User: What surface does the antibody Fv cover on this target, a DUF3347 domain-containing protein from Flavobacteriaceae?

Target: MRKTILTFLFVTCCISMNAQSTIDRATIKSSPDQVAEFCMEDIKLLSENFNQITDKQVKALYNLFEIKYTALSKDLTEKELTDLTNSIKERTKIVLGDDLYIEVSQNQDLFYRITGLAYLAQE

Starting Fv: VH: QVQLVQSGAEVQKPGASVKVSCKASGYNFREGAMNWVRQATGQGLEWMGWMEDSIDEEGYAQKFQGRVTLTRNTSISTAYMELTSLRSEDTAVYYCATPPLKYGYLRALMGYWGQGTLVTVSS VL: DIQLTQSPSSLSASVGDSVTITCRASQGIGNELAWYQQRPGKVPEVLIYAASNLQSGVPSRFSGSGSGTDFTLTISSLQPEDVATYYCQKYLGTTATFGQGTRLEIK

Structure prediction before any mutation:
Amino acid sequence: MRKTILTFLFVTCCISMNAQSTIDRATIKSSPDQVAEFCMEDIKLLSENFNQITDKQVKALYNLFEIKYTALSKDLTEKELTDLTNSIKERTKIVLGDDLYIEVSQNQDLFYRITGLAYLAQE
Amino acid sequence: QVQLVQSGAEVQKPGASVKVSCKASGYNFREGAMNWVRQATGQGLEWMGWMEDSIDEEGYAQKFQGRVTLTRNTSISTAYMELTSLRSEDTAVYYCATPPLKYGYLRALMGYWGQGTLVTVSS
Amino acid sequence: DIQLTQSPSSLSASVGDSVTITCRASQGIGNELAWYQQRPGKVPEVLIYAASNLQSGVPSRFSGSGSGTDFTLTISSLQPEDVATYYCQKYLGTTATFGQGTRLEIK
Repeated sequence: MRKTILTFLFVTCCISMNAQSTIDRATIKSSPDQVAEFCMEDIKLLSENFNQITDKQVKALYNLFEIKYTALSKDLTEKELTDLTNSIKERTKIVLGDDLYIEVSQNQDLFYRITGLAYLAQE
Repeated sequence: QVQLVQSGAEVQKPGASVKVSCKASGYNFREGAMNWVRQATGQGLEWMGWMEDSIDEEGYAQKFQGRVTLTRNTSISTAYMELTSLRSEDTAVYYCATPPLKYGYLRALMGYWGQGTLVTVSS
Repeated sequence: DIQLTQSPSSLSASVGDSVTITCRASQGIGNELAWYQQRPGKVPEVLIYAASNLQSGVPSRFSGSGSGTDFTLTISSLQPEDVATYYCQKYLGTTATFGQGTRLEIK
């Protein structure tokens, strides 16, 4: 009974841990060799929510996320972080096109994660 | 570790075209925009345009719009600048340049430079 | 569209002097300005980015300041190897622009 309950809670927690929360900056900075894994997780979340995204668009978004996480693995000032997120946002719009970009932007947690806007929190 | 190696010097006649190559190594070609800058003898630096392989986009200085074409072959990590309808005023050293890896999201911060390619336009 | 005007166009100074080069943008560019050094016969190299951030490996005698439209490069305790042409450059937006350059000589 105790093992079964613990196993069930672990499975439930693993499913719940697939939330769209942003990867912590400290984790990104301490794991610069994991940029590819971070990029693939962003792609996975995006693809799970928007199945109309083409293979060509996925490839371009992966390249963008690689730029994003490479920069985030370094020390950035608040201005540099703002510039990064604006740049990723602009490029994401180009890749997705206007209609799909609007749909993605309405999923606010995912949009904040993939553009890096979540890192512009007031602290 | 990052190197940008350009093709050799060119001599062309007025009205011809020239295509300068820039091979990148020690750098993931999709991590930043490739810029092209020229410098006539004894003159200042003049930005011509950028090409961004990650999302298949380019931008040009208005002065060169219609005469310059920026392309790439990603499989060999090589960027190209083609300038058409050459005039004697186009005699210059042509540079390729790209952002440092931390700043891959900034198109035109030129941290790495090629060695330059002299193009001479004379009859 | 955005023009950068450097001042002076050239200057001559002695080893050990402090020199100042200015760059004025025709419109506000925040702090998205870089300074480049081009020694005679060499390719340009970035010295400063974001108006005031020193690139790795650049001597601390180089410093930058300013924001908006008015920017300054200062070289303290001038050295013989600082003979070069210096360029400001904005990288804000979808295009780039260089200033016309400032030639520094040692007398």

Reply: It covers a mostly helical surface, where nonpolar Ala71, Leu84, Ile94 and Val95 lie near charged Asp83, Glu90 and Arg91. Target residues have no prefix, H: and L: mark the heavy and light chains, and numbering is sequential along each. All structures and binding outcomes here are computed, not measured.

User: The first step changes H:Tyr105 to Asn and H:Arg107 to Ile in CDR-H3. The tyrosine packs against Ala71, Asp83, Leu84 and Ser87, and the arginine pairs with Glu90 beside Arg91. What happens?

Reply: The result is a large predicted gain and becomes the best design so far. The pose shifts: H:Asn105 keeps backbone hydrogen bonds to Ser87 and Arg91, H:Ile107 packs against Glu90 and Arg91, and H:Trp50 reaches Ile94. Removing a positive charge beside Arg91 may help, though neither edit is tested alone.

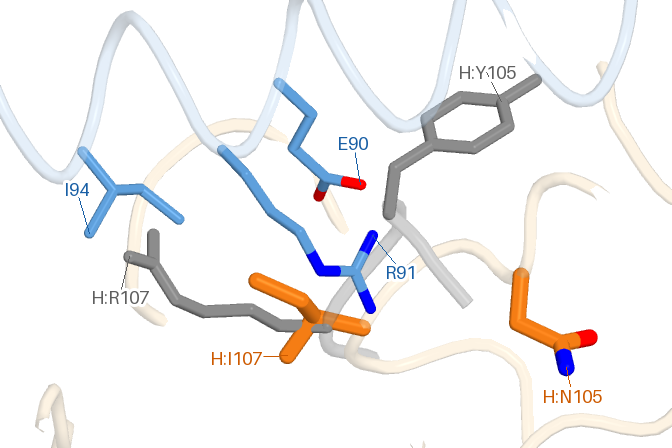
H:Tyr105 to Asn and H:Arg107 to Ile near Glu90, Arg91 and Ile94, with the old binder overlaid on the new pose, old side chains gray, new ones orange and target residues blue. Only one of the repeated predictions is pictured each time, with dashes for its possible hydrogen bonds; only those that persist from model to model count as bonds in the text.

User: What about H:Ser54 to Val in CDR-H2? The serine has a backbone hydrogen bond to Asn63.

Reply: This is predicted to stabilize the complex and is kept. Valine retains the bond and adds packing against Asn63, Leu64 and Ile67, probably covering nonpolar surface that serine leaves exposed.

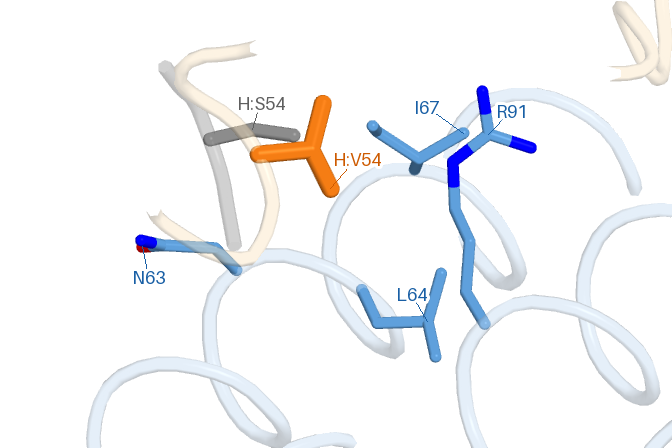
H:Ser54 to Val near Asn63, Leu64, Ile67 and Arg91.

User: And H:Lys102 to Tyr with H:Leu106 to Tyr? The lysine grazes Glu80, and the leucine rests on Asn86.

Reply: The prediction is about even, so neither is kept. Both tyrosines hydrogen-bond to Asp83, and H:Tyr106 also to Asn86, but H:Asn105 loses its bond to Ser87, perhaps offsetting them.

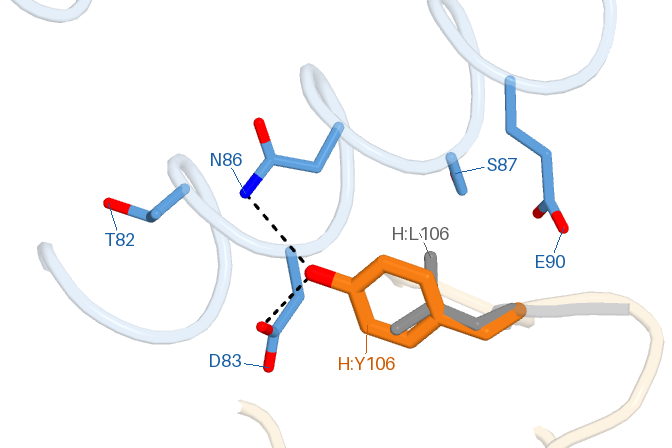
H:Leu106 to Tyr near Asp83, Asn86 and Ser87.

User: Suppose we change H:Leu106 to Thr and H:Ile107 to Ser. They pack on Asn86 and on Glu90 and Arg91, respectively.

Reply: That design is less likely to bind, by the model, and is dropped. The smaller, polar residues only brush the target, and the backbone bond from H:107 to Glu90 disappears. Lost packing is the likely cost.

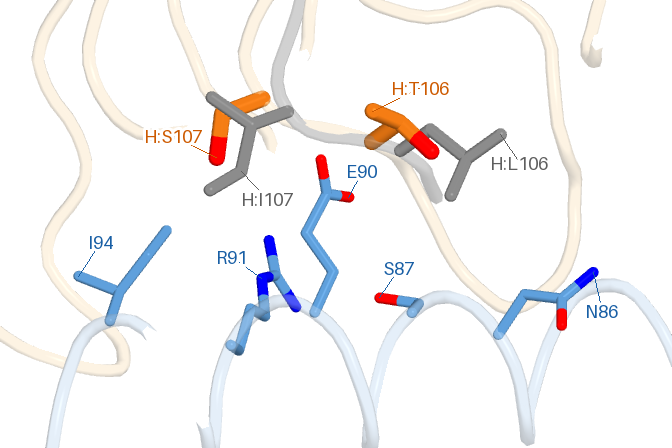
H:Leu106 to Thr and H:Ile107 to Ser near Asn86, Glu90 and Arg91.

User: How about H:Ile55 to Val with L:Tyr49 to Arg? The isoleucine touches Ala60, Arg91, Ile94 and Val95. The framework tyrosine packs on Lys79 and Asp83 and hydrogen-bonds to the latter.

Reply: The pair is computed to be strongly unfavorable and is discarded. Valine no longer reaches Ile94, while arginine forms a salt bridge with Asp83 but leaves Lys79. The charge pair apparently cannot repay the lost packing, though either edit could dominate.

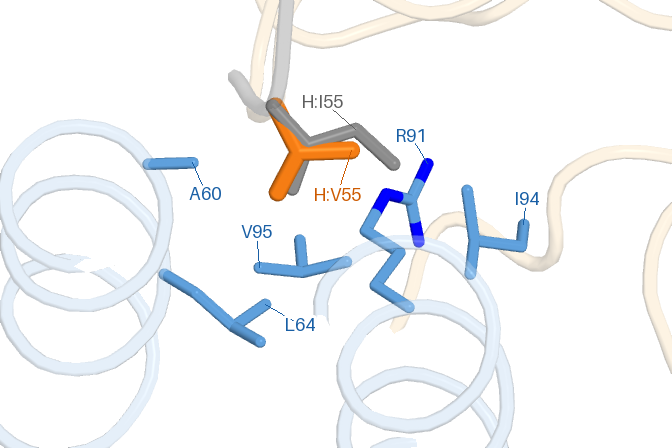
H:Ile55 to Val near Ala60, Arg91, Ile94 and Val95.

User: What if we change H:Asn105 to Tyr and L:Thr94 to Asn? The asparagine's backbone bonds to Ser87 and Arg91, and the CDR-L3 threonine packs on Ile94.

Reply: A large predicted loss follows, so both are rejected. Tyrosine regains its original packing but loses the Arg91 bond as the pose shifts, and both L:94 and H:Trp50 come off Ile94. Uncovering Ile94 may matter more than the tyrosine itself.

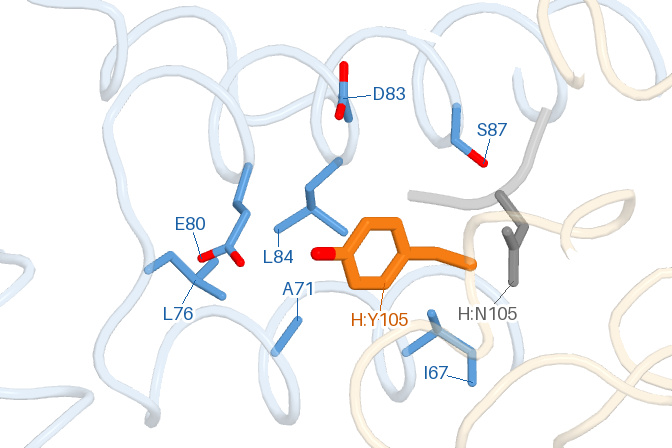
H:Asn105 to Tyr near Ala71, Asp83, Leu84 and Ser87.

User: Next comes H:Glu31 to Ile with H:Tyr103 to Phe. The CDR-H1 glutamate touches Ile67, and the tyrosine lies against Ala71, Lys74, Leu76 and Glu80.

Reply: Predicted binding hardly moves, and the best design so far stands. H:Ile31 stays on Ile67 and adds a backbone bond to Arg91, while the phenylalanine trades Lys74 and Leu76 for Asp83 and Leu84. Contacts seem to be exchanged without net benefit.

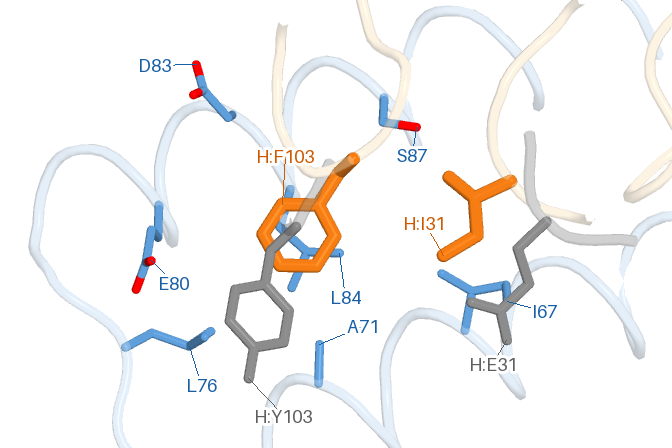
H:Glu31 to Ile and H:Tyr103 to Phe near Ile67, Ala71, Glu80 and Leu84.

User: What about H:Gly104 to Asn with L:Leu92 to Pro? The glycine skims Asp83, Leu84 and Ser87, and the leucine skims Glu90.

Reply: They are level by the score and are not adopted. Asparagine packs on Asp83 and proline on Glu90, but H:Leu101 leaves Asp83 and L:Leu54 loses its backbone bond to Lys79, which may cancel the additions.

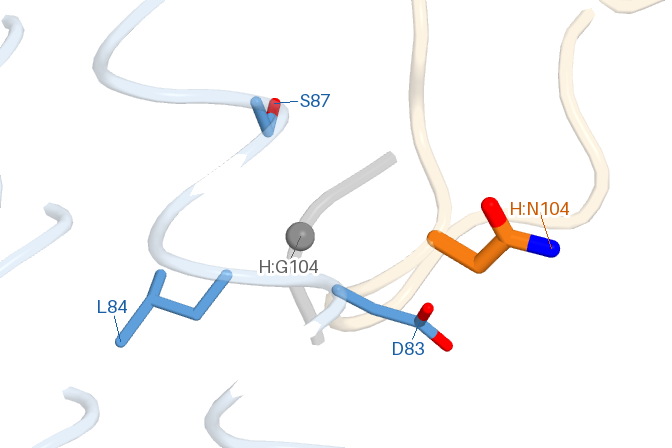
H:Gly104 to Asn near Asp83, Leu84 and Ser87.

User: And H:Lys102 to Thr alone, where the lysine just grazes Glu80?

Reply: It is computed to be neutral, so lysine stays. Threonine makes no lasting contact, suggesting that this position contributes little.

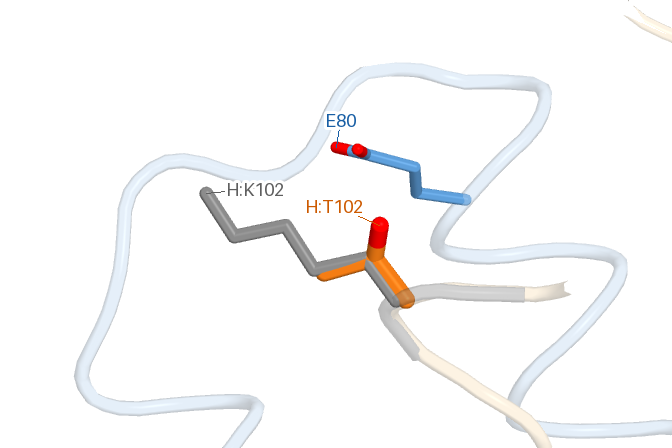
H:Lys102 to Thr near Glu80.

User: Consider H:Ile55 to Tyr with H:Glu57 to Pro. Both touch Ile94, and the isoleucine also meets Ala60, Arg91 and Val95.

Reply: By the model, this variant is far less likely to bind, and it is set aside. Its placement is too uncertain for contacts to explain why. Tyrosine might crowd the site, or proline might distort CDR-H2.

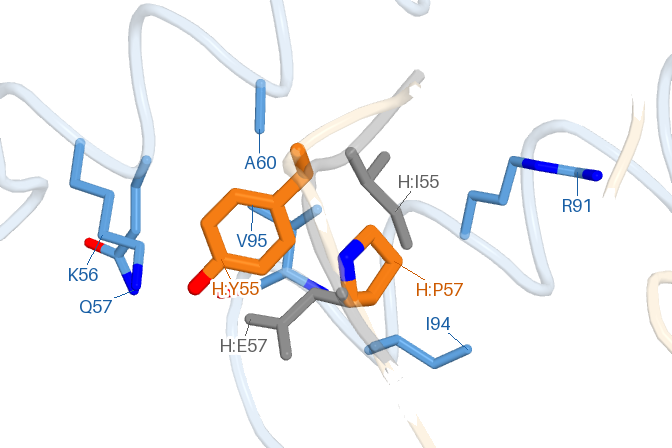
H:Ile55 to Tyr and H:Glu57 to Pro overlaid on the earlier design's pose, near Ala60, Arg91, Ile94 and Val95.

User: What about H:Glu52 to Asp with H:Leu106 to Tyr? The glutamate packs and forms a salt bridge with Arg91, and the leucine rests on Asn86.

Reply: This pair is superior by the score and becomes the best design so far. Aspartate keeps the salt bridge, and H:Val54 now packs on Arg91. Tyrosine hydrogen-bonds to Asp83 and covers Asp83, Asn86 and Ser87, though H:Asn105 loses its Ser87 bond and L:Thr94 leaves Ile94. The same tyrosine brings no predicted gain alongside H:Tyr102, so the benefit may come from the shorter acid or the combination.

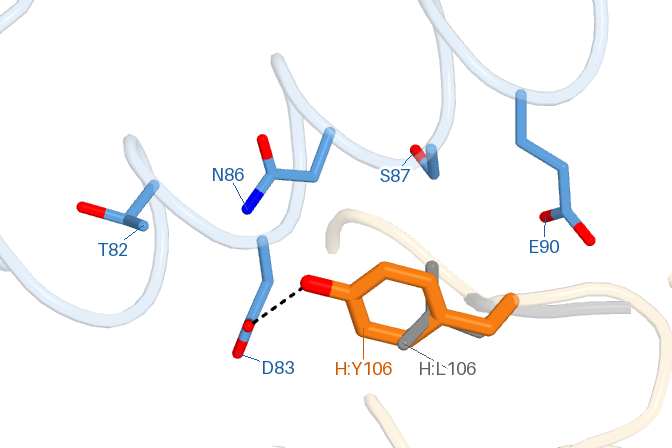
H:Leu106 to Tyr near Asp83, Asn86, Ser87 and Glu90.

User: And H:Gly104 to Arg with H:Ile107 to Trp? The glycine skims Asp83, Leu84 and Ser87, while the isoleucine packs on Glu90 and Arg91.

Reply: These are predicted to destabilize the complex severely and are dropped. Arginine pairs with Asp83 but sits near the like charge of Lys79. Tryptophan scarcely reaches Glu90, and the backbone bond there is gone. Repulsion, a poorly fitting ring or both could be responsible.

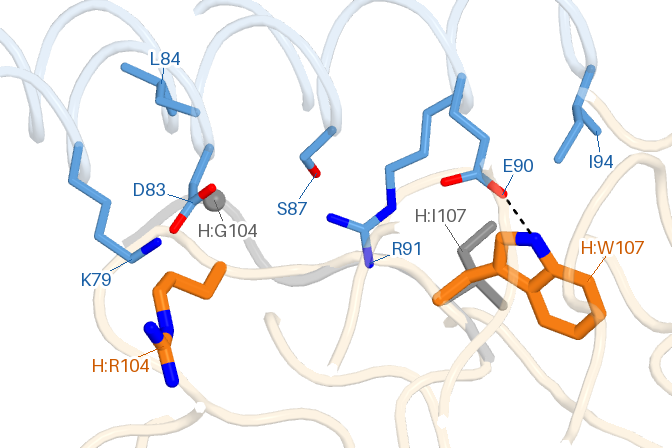
H:Gly104 to Arg and H:Ile107 to Trp near Lys79, Asp83, Glu90 and Arg91.

User: How about H:Asn105 to Thr with L:Gly93 to Asp? The asparagine's backbone bonds to Arg91, and the glycine brushes Glu90 and Ile94.

Reply: There is no clear predicted change, and neither is carried forward. Threonine keeps the backbone bond. Aspartate forms a salt bridge with the target's Lys93, perhaps offset by L:Leu92 leaving Glu90.

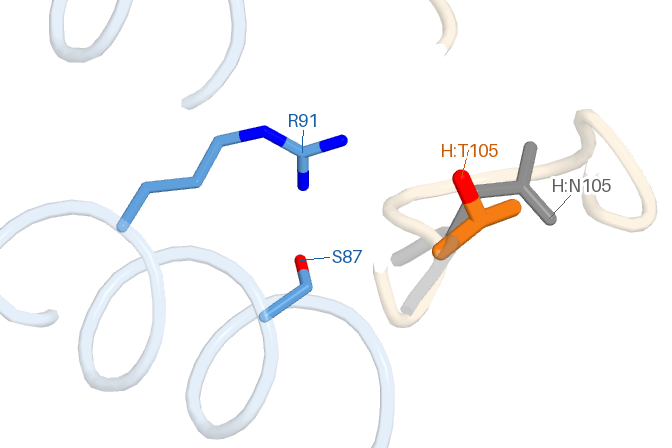
H:Asn105 to Thr near Ser87 and Arg91.

User: From those same residues and contacts, what about H:Asn105 to Tyr with L:Gly93 to Ser?

Reply: The model finds binding about equally likely, so the best design so far stays. Serine only brushes Glu90, and tyrosine keeps the backbone bond to Arg91. The earlier predicted loss with this tyrosine therefore probably depends on the accompanying edit or the surrounding design.

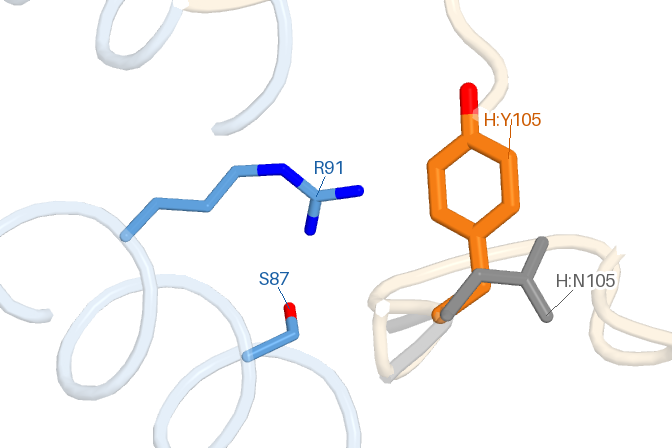
H:Asn105 to Tyr near Ser87 and Arg91.

User: Which design comes out best overall?

Reply: The one carrying H:Asp52, H:Val54, H:Asn105, H:Tyr106 and H:Ile107, with the light chain unchanged. It is a large predicted gain over the start, and its interface is modelled with confidence.

Final Fv: VH: QVQLVQSGAEVQKPGASVKVSCKASGYNFREGAMNWVRQATGQGLEWMGWMDDVIDEEGYAQKFQGRVTLTRNTSISTAYMELTSLRSEDTAVYYCATPPLKYGNYIALMGYWGQGTLVTVSS VL: DIQLTQSPSSLSASVGDSVTITCRASQGIGNELAWYQQRPGKVPEVLIYAASNLQSGVPSRFSGSGSGTDFTLTISSLQPEDVATYYCQKYLGTTATFGQGTRLEIK

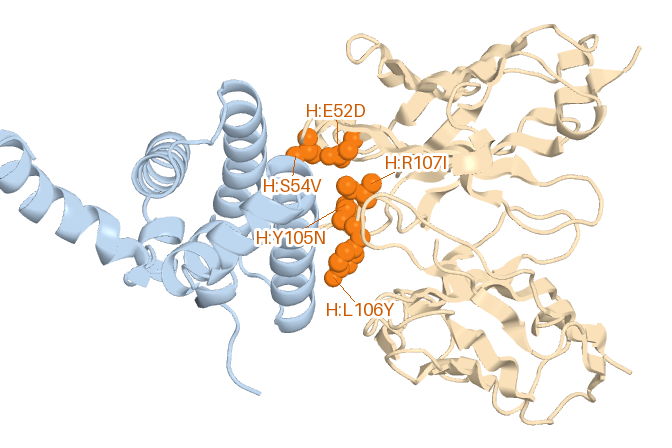
The whole final complex, with the target pale blue, the binder pale orange and side chains that differ from the start as orange spheres.

User: So what does this target want from a binder?

Reply: The predictions favor nonpolar packing around Arg91 and Ile94, with an acid at H:52 to pair with Arg91. Valine at H:54 covers Leu64 and Ile67, the clearest single-edit benefit. Isoleucine at H:55 covers Ala60, Ile94 and Val95, with H:Trp50 also on Ile94, and isoleucine at H:107 lies against Glu90 and Arg91. Tyrosines at H:106 and L:49 combine packing with hydrogen bonds to Asp83. H:102 appears tolerant, and H:105 accepts several side chains when its backbone bond to Arg91 survives.

The predictions disfavor designs that shrink or enlarge H:55 or H:107, or place arginine near Lys79 or Arg91, although that evidence comes from paired edits. In these models, an added salt bridge does not rescue a design that loses its close packing.